# Replacements in a nanobody directed against a Clostridium ferredoxin

The nanobody covered a ferredoxin surface made of helices and loops. An acidic helical face ran into a loop bearing a tyrosine, and beside it lay an asparagine-rich stretch near the amino terminus.

Target sequence: MKSSIKVINLNNKKVISNIRSALANKNGIIACEIKATQGTIDVIYDEHYIKEEEILDTIENLGYSTI

Starting nanobody: QVQLVESGGGLVQAGGSLRLSCAASGFTFRIYNMAWYRQAPGKEREWVAAIIVRRGKTKYADSVKGRFTISRDNAKNTVYLQMNSLKPEDTAVYYCYVHTYDDYWGQGTQVTVSA

Co-folded model of the target and the binder:
Amino acid sequence: MKSSIKVINLNNKKVISNIRSALANKNGIIACEIKATQGTIDVIYDEHYIKEEEILDTIENLGYSTI
Amino acid sequence: QVQLVESGGGLVQAGGSLRLSCAASGFTFRIYNMAWYRQAPGKEREWVAAIIVRRGKTKYADSVKGRFTISRDNAKNTVYLQMNSLKPEDTAVYYCYVHTYDDYWGQGTQVTVSA
Repeated sequence: MKSSIKVINLNNKKVISNIRSALANKNGIIACEIKATQGTIDVIYDEHYIKEEEILDTIENLGYSTI
Repeated sequence: QVQLVESGGGLVQAGGSLRLSCAASGFTFRIYNMAWYRQAPGKEREWVAAIIVRRGKTKYADSVKGRFTISRDNAKNTVYLQMNSLKPEDTAVYYCYVHTYDDYWGQGTQVTVSA
């Protein structure tokens, strides 16, 4: 599965690093590409282990605003 | 510049209710997720509740589910925390929080729940 998630102010290095670390700790994340200039996070994941809702929750639990 | 100003704290007996307000300014209020945290004496600051704009969703810590309700009023640029069935364990300084370009915290409002 692939999801493209927009995050406000994603061009901040601290925000990017925190999101990468949080997603790296989740089972089922295959790949994560952060496109800072587009403000998007493209995530490839195994839907048998993780749902898009949990990926969104992970980012939102860091305090960041998804669009 | 971002400002968050909490109000509505006070002393209340167990089982009582309080409503906290967080007046926000200096950013585009309606698009940012907002949260409440609390810190009891001698403890680390802990997350309490969040309101998520994109999904129209509210989230709560297990310790407050069913008792607390977070809400927002975009016309007033204000976030609320309705606290019902208060317990002595809810005694803390309550902080409003937003992440825009950086993390911003209010100065906090004291809630004290007596037995």

All structures and changes in binding came from computation, not experiment. Numbering ran sequentially along each chain rather than following an antibody scheme. Each mutant was made from, and compared with, the best design so far. Replaced residues belonged to the binder, and their contact partners to the target.

## I52K

Ile52, in CDR2, rested against the target's Glu60. I52K was predicted to weaken binding greatly and was discarded. No reliable complex emerged. Although lysine complemented the acid in charge, the site may have needed a compact, nonpolar side chain.

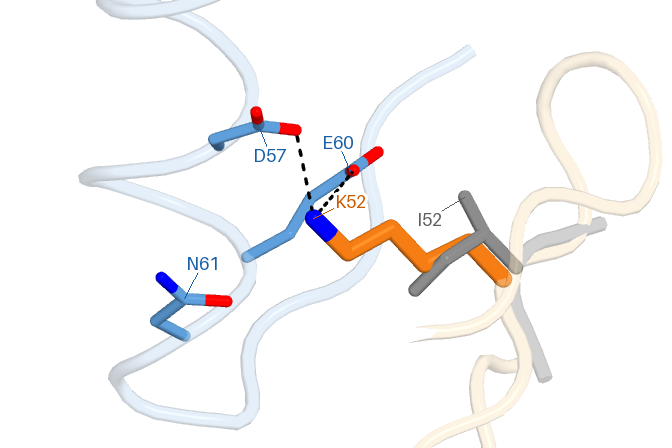
I52K near the target's Asp57, Glu60 and Asn61, with the old side chain gray, the new one orange and target residues blue. Here and below, any dashes link polar atoms that lie close in one sampled model; the text follows the consensus of the predictions, so the two can differ.

## Y32F and Y101Q

Tyr32, in CDR1, lay against Ile8 and hydrogen-bonded to Asn9. Tyr101, in CDR3, contacted Asn9 and bonded to Asn12 through its backbone. The mutant was expected to bind more avidly and became the best design so far. Phe32 retained Ile8, while Gln101 kept the old contacts and added a hydrogen bond to Asn9, perhaps compensating for the hydroxyl lost at position 32.

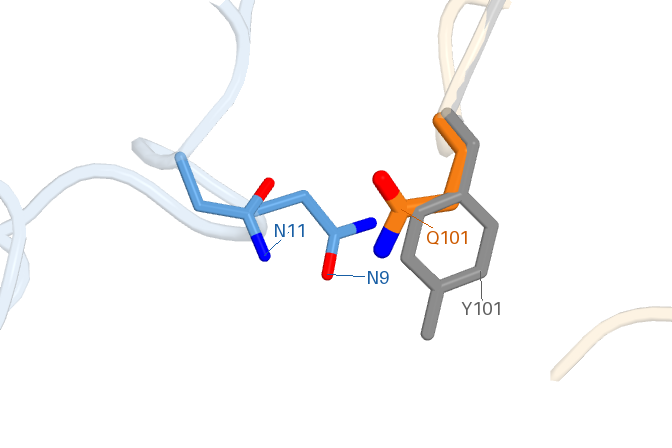
Y101Q beside the target's Asn9 and Asn11.

## I52L and R55N

Ile52 contacted Glu60, while Arg55 lay along Leu56 and formed salt bridges with Asp57 and Glu60. Predicted affinity declined, and the pair was dropped. Leu52 still met Glu60, but Asn55 only grazed Glu53. The binder's Arg54 turned from Thr66 and Ile67 toward the acids, apparently without making up for the lost arginine.

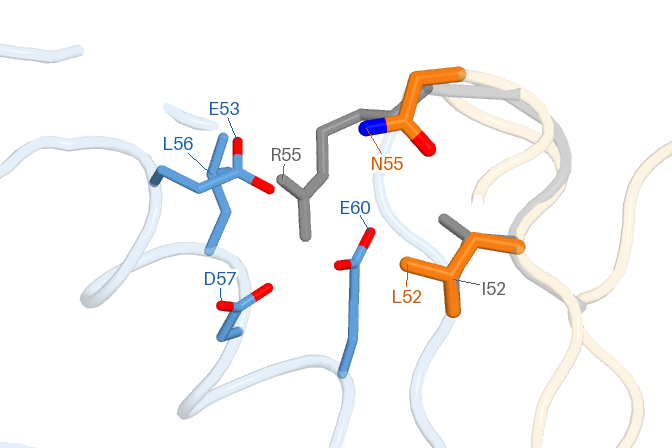
R55N and I52L with the target's Glu53, Leu56, Asp57 and Glu60.

## F32K and K57H

Phe32 covered Ile8, and Lys57 formed salt bridges with Glu53 and Asp57. The computed verdict was a large loss, with no credible pose, and neither replacement was kept. Placing a charge against isoleucine and removing one from the acidic face were both plausible causes.

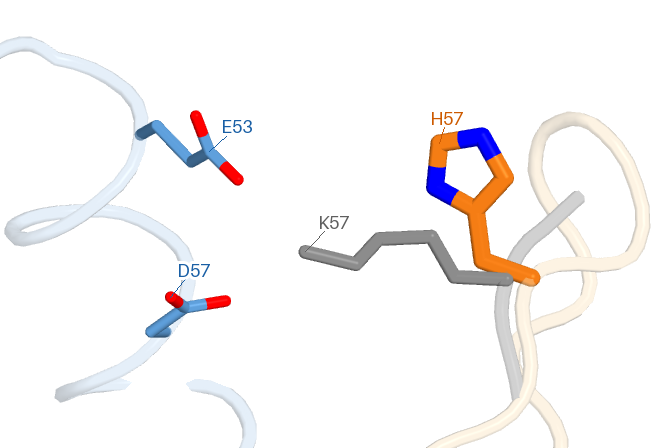
K57H, overlaid on the earlier pose, near the target's Glu53 and Asp57.

## V53F and Q101Y

Val53 had no persistent contact, whereas Gln101 engaged Asn9 and Asn12. Binding dropped in the model, so the mutant was set aside. Phe53 found no steady partner, and Tyr101 leaned on Ile8 and Asn9, its backbone bonding to Asn9 instead of Asn12. This hinted that glutamine suited the polar loop better, although V53F confounded the comparison.

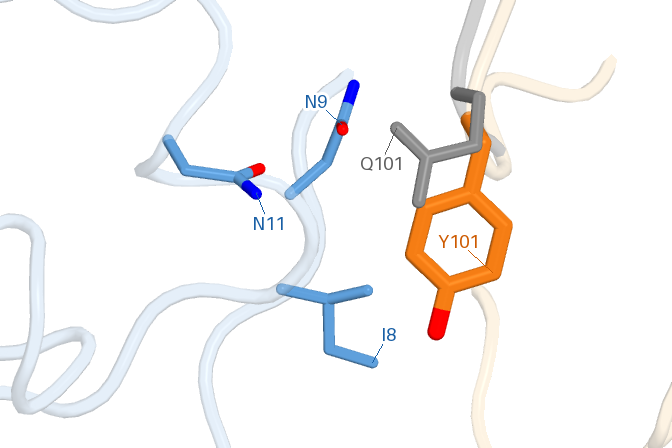
Q101Y with the target's Ile8, Asn9 and Asn11.

## K59R and Y97M

Lys59 paired with Asp57 and Glu60, and Tyr97 brushed Leu62 and Gly63. The prediction pointed to a probable loss of affinity, and both replacements were dropped. Arg59 kept the salt bridges and bonded to Asn61, but Met97 made no lasting contact and the binder's Lys57 lost its bridge to Asp57. Crowding by arginine or removal of the ring could have been responsible.

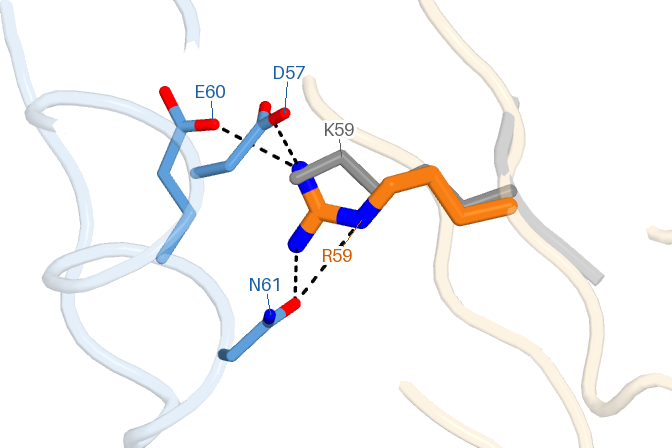
K59R facing the target's Asp57, Glu60 and Asn61.

## K59N

Lys59 still formed salt bridges with Asp57 and Glu60. K59N was predicted to strengthen binding greatly and was carried forward. Asn59 sat against Asn61 and hydrogen-bonded to it. The binder's Asn33 gained contacts with Glu60 and Tyr64, and its framework Tyr37 reached the Leu62 backbone, although its Gln101 lost the hydrogen bond to Asn9. A shorter polar side chain seemingly let the nanobody settle more favorably, outweighing the lost salt bridges.

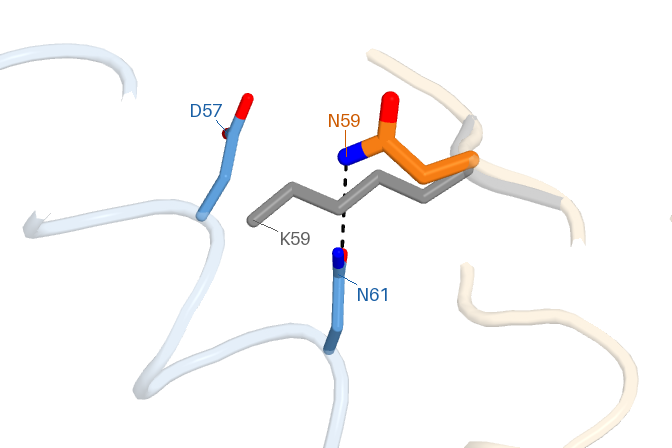
K59N near the target's Asp57 and Asn61, with the old binder overlaid on the new pose.

## N33Q and R55Y

Asn33 hydrogen-bonded to Glu60, Tyr64 and Ser65, while Arg55 engaged Leu56, Asp57 and Glu60. The mutant was expected to bind far less avidly and was not retained. Gln33 stayed in contact but kept only its backbone bond to Ser65, and Tyr55 offered hydrogen bonds to Glu53 and Asp57 in place of salt bridges. Both the longer amide and the missing charge may have mattered.

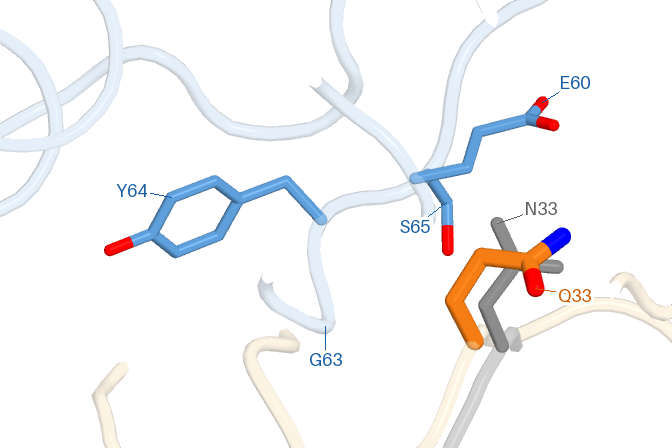
N33Q against the target's Glu60, Gly63, Tyr64 and Ser65.

## A35V and N59I

Ala35 lightly touched Asn61, Leu62 and Gly63, and Asn59 bonded to Asn61. Predicted affinity fell steeply, no dependable pose was found, and the pair was rejected. Isoleucine could not supply the side-chain hydrogen bond, and valine may have been too bulky so near the target.

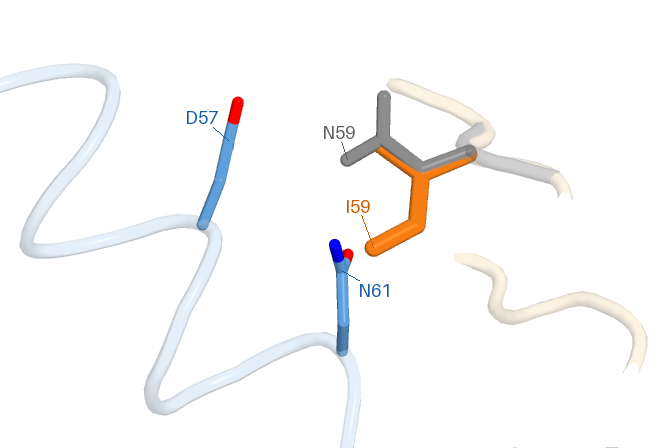
N59I, overlaid on the earlier pose, beside the target's Asp57 and Asn61.

## K57R and Y97V

Lys57 bridged Glu53 and Asp57, while Tyr97 now lay across Leu62, Gly63 and Tyr64. The computed result was a large loss, and the mutant was discarded. Arg57 preserved the salt bridges, whereas Val97 scarcely reached Leu62. Loss of aromatic packing was the likelier explanation, though it was not tested alone.

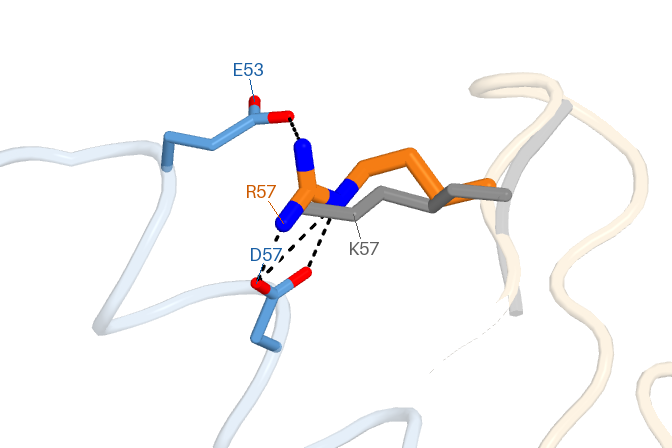
K57R with the target's Glu53 and Asp57.

## I52L and D103Q

Ile52 rested on Glu60, and Asp103 skimmed Asn12, Lys14, Val15 and Tyr64. Modelled binding dropped sharply, so neither replacement was kept. Leu52 retained Glu60 and Gln103 met Val15, but the binder's Asn33 lost its packing against Tyr64 and Ser65. Altered branching at position 52 may have disturbed that neighbor, or the charge at 103 may have been useful.

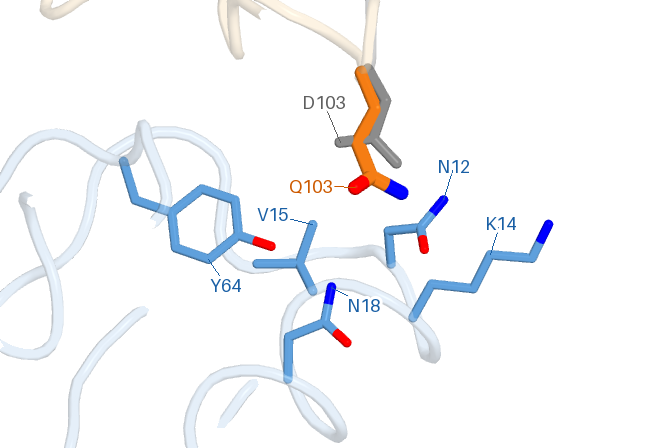
D103Q near the target's Asn12, Lys14, Val15, Asn18 and Tyr64.

## F32H and R55P

Phe32 contacted Ile8, and Arg55 held Leu56, Asp57 and Glu60. The prediction suggested a severe loss of affinity, without a trustworthy complex, and the pair was abandoned. Proline removed the charge and may have distorted CDR2, while histidine gave Ile8 a more polar partner.

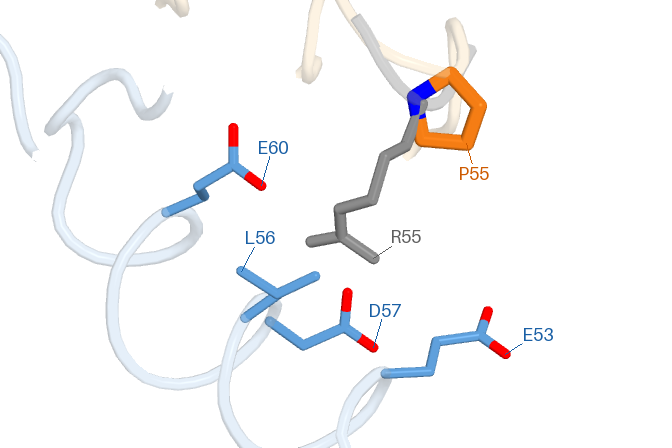
R55P, overlaid on the earlier pose, near the target's Glu53, Leu56, Asp57 and Glu60.

## Y97F and D103E

Tyr97 covered Leu62, Gly63 and Tyr64, while Asp103 made only glancing contacts. Together the replacements were predicted to strengthen binding, and both were carried forward. Phe97 preserved the ring's packing, and Glu103 lay against Val15 and Tyr64, hydrogen-bonding to the latter. Glutamate's extra reach offered a plausible explanation, but the contributions could not be separated.

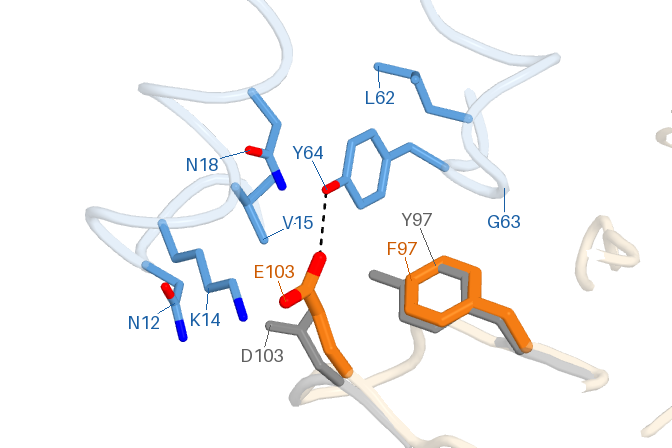
Y97F and D103E with the target's Lys14, Val15, Leu62, Gly63 and Tyr64.

## D102S

Asp102 hydrogen-bonded to Asn12. The mutant was expected to bind about as well as the best design so far, which remained unchanged. Ser102 had no stable contact, suggesting that this bond contributed little.

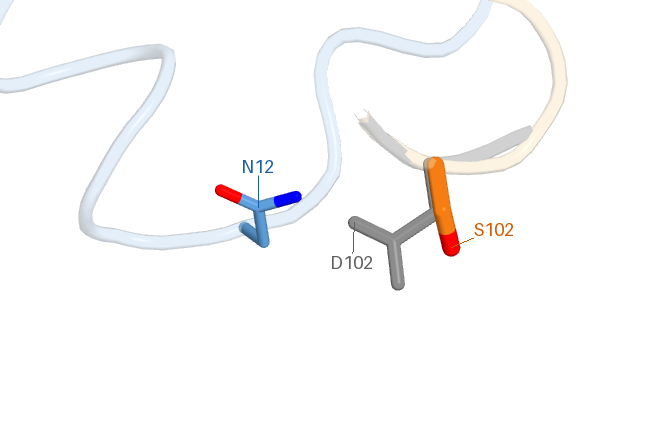
D102S near the target's Asn12.

## F32D and T100R

Phe32 lay on Ile8, and the Thr100 backbone bonded to Asn9. Predicted affinity declined markedly, and the mutant was dropped. Arg100 kept the backbone bond, but Asp32 left Ile8, and the binder's Asn33 lost its hold on Ser65. A carboxylate facing a hydrophobic residue was the more evident mismatch.

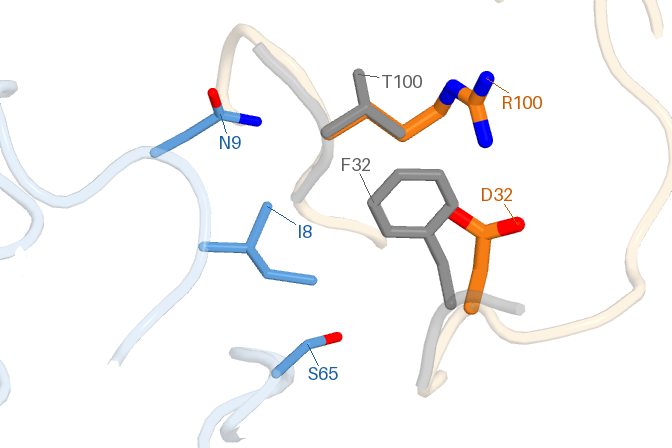
T100R and F32D with the target's Ile8, Asn9 and Ser65.

## A50D

Ala50 sat against Asn61. The computed verdict was a large loss, with no convincing pose, and A50D was rejected. This close contact probably could not accommodate a larger, negative side chain beside an already acidic helix.

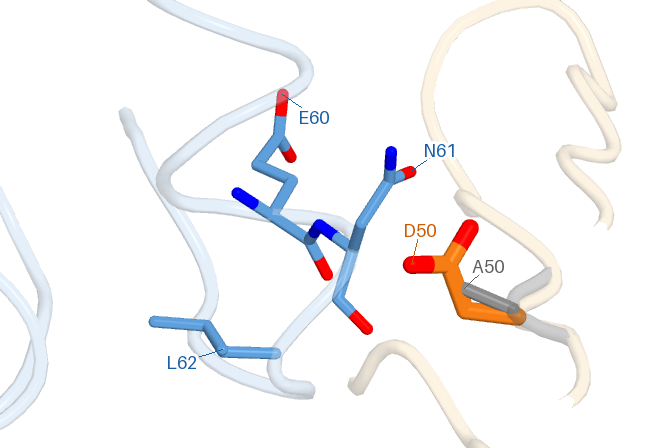
A50D, overlaid on the earlier pose, near the target's Glu60, Asn61 and Leu62.

## The final design and the target's preferences

The best design overall carried Y32F, K59N, Y97F, Y101Q and D103E. It had a confidently modelled interface and was predicted to bind far better than the starting nanobody.

Final sequence: QVQLVESGGGLVQAGGSLRLSCAASGFTFRIFNMAWYRQAPGKEREWVAAIIVRRGKTNYADSVKGRFTISRDNAKNTVYLQMNSLKPEDTAVYYCFVHTQDEYWGQGTQVTVSA

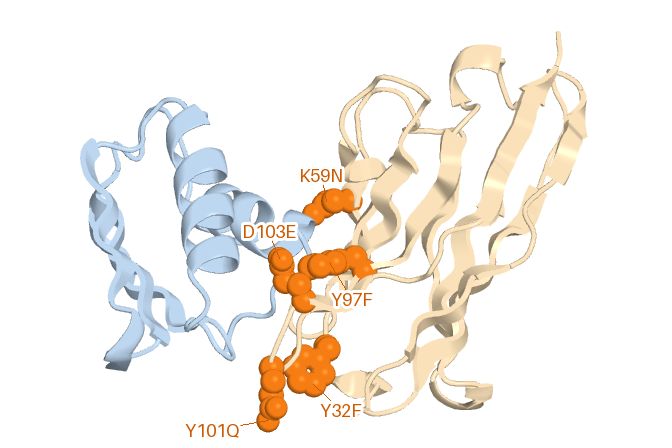
The final complex, with the target pale blue, the binder pale orange and side chains differing from the start as orange spheres.

The predictions favored positive binder residues at 55 and 57, facing the target's Glu53, Asp57 and Glu60, but a short, neutral amide at 59, facing Asn61. Nearby, they favored compact Ala50, nonpolar Ile52 and hydrogen-bonding Asn33 on the binder. Phenylalanine suited position 32, over the target's Ile8, and position 97, over Leu62, Gly63 and Tyr64. Glutamate at 103 reached the target's Val15 and Tyr64, and glutamine at 101 was tentatively preferred.

The predictions disfavored charge at binder positions 50 and 52, and lysine relative to asparagine at 59, each shown by a single replacement. On the weaker evidence of paired replacements, they also argued against polar residues at 32, losing the ring at 97, lengthening Asn33, and neutralizing 55 or 57.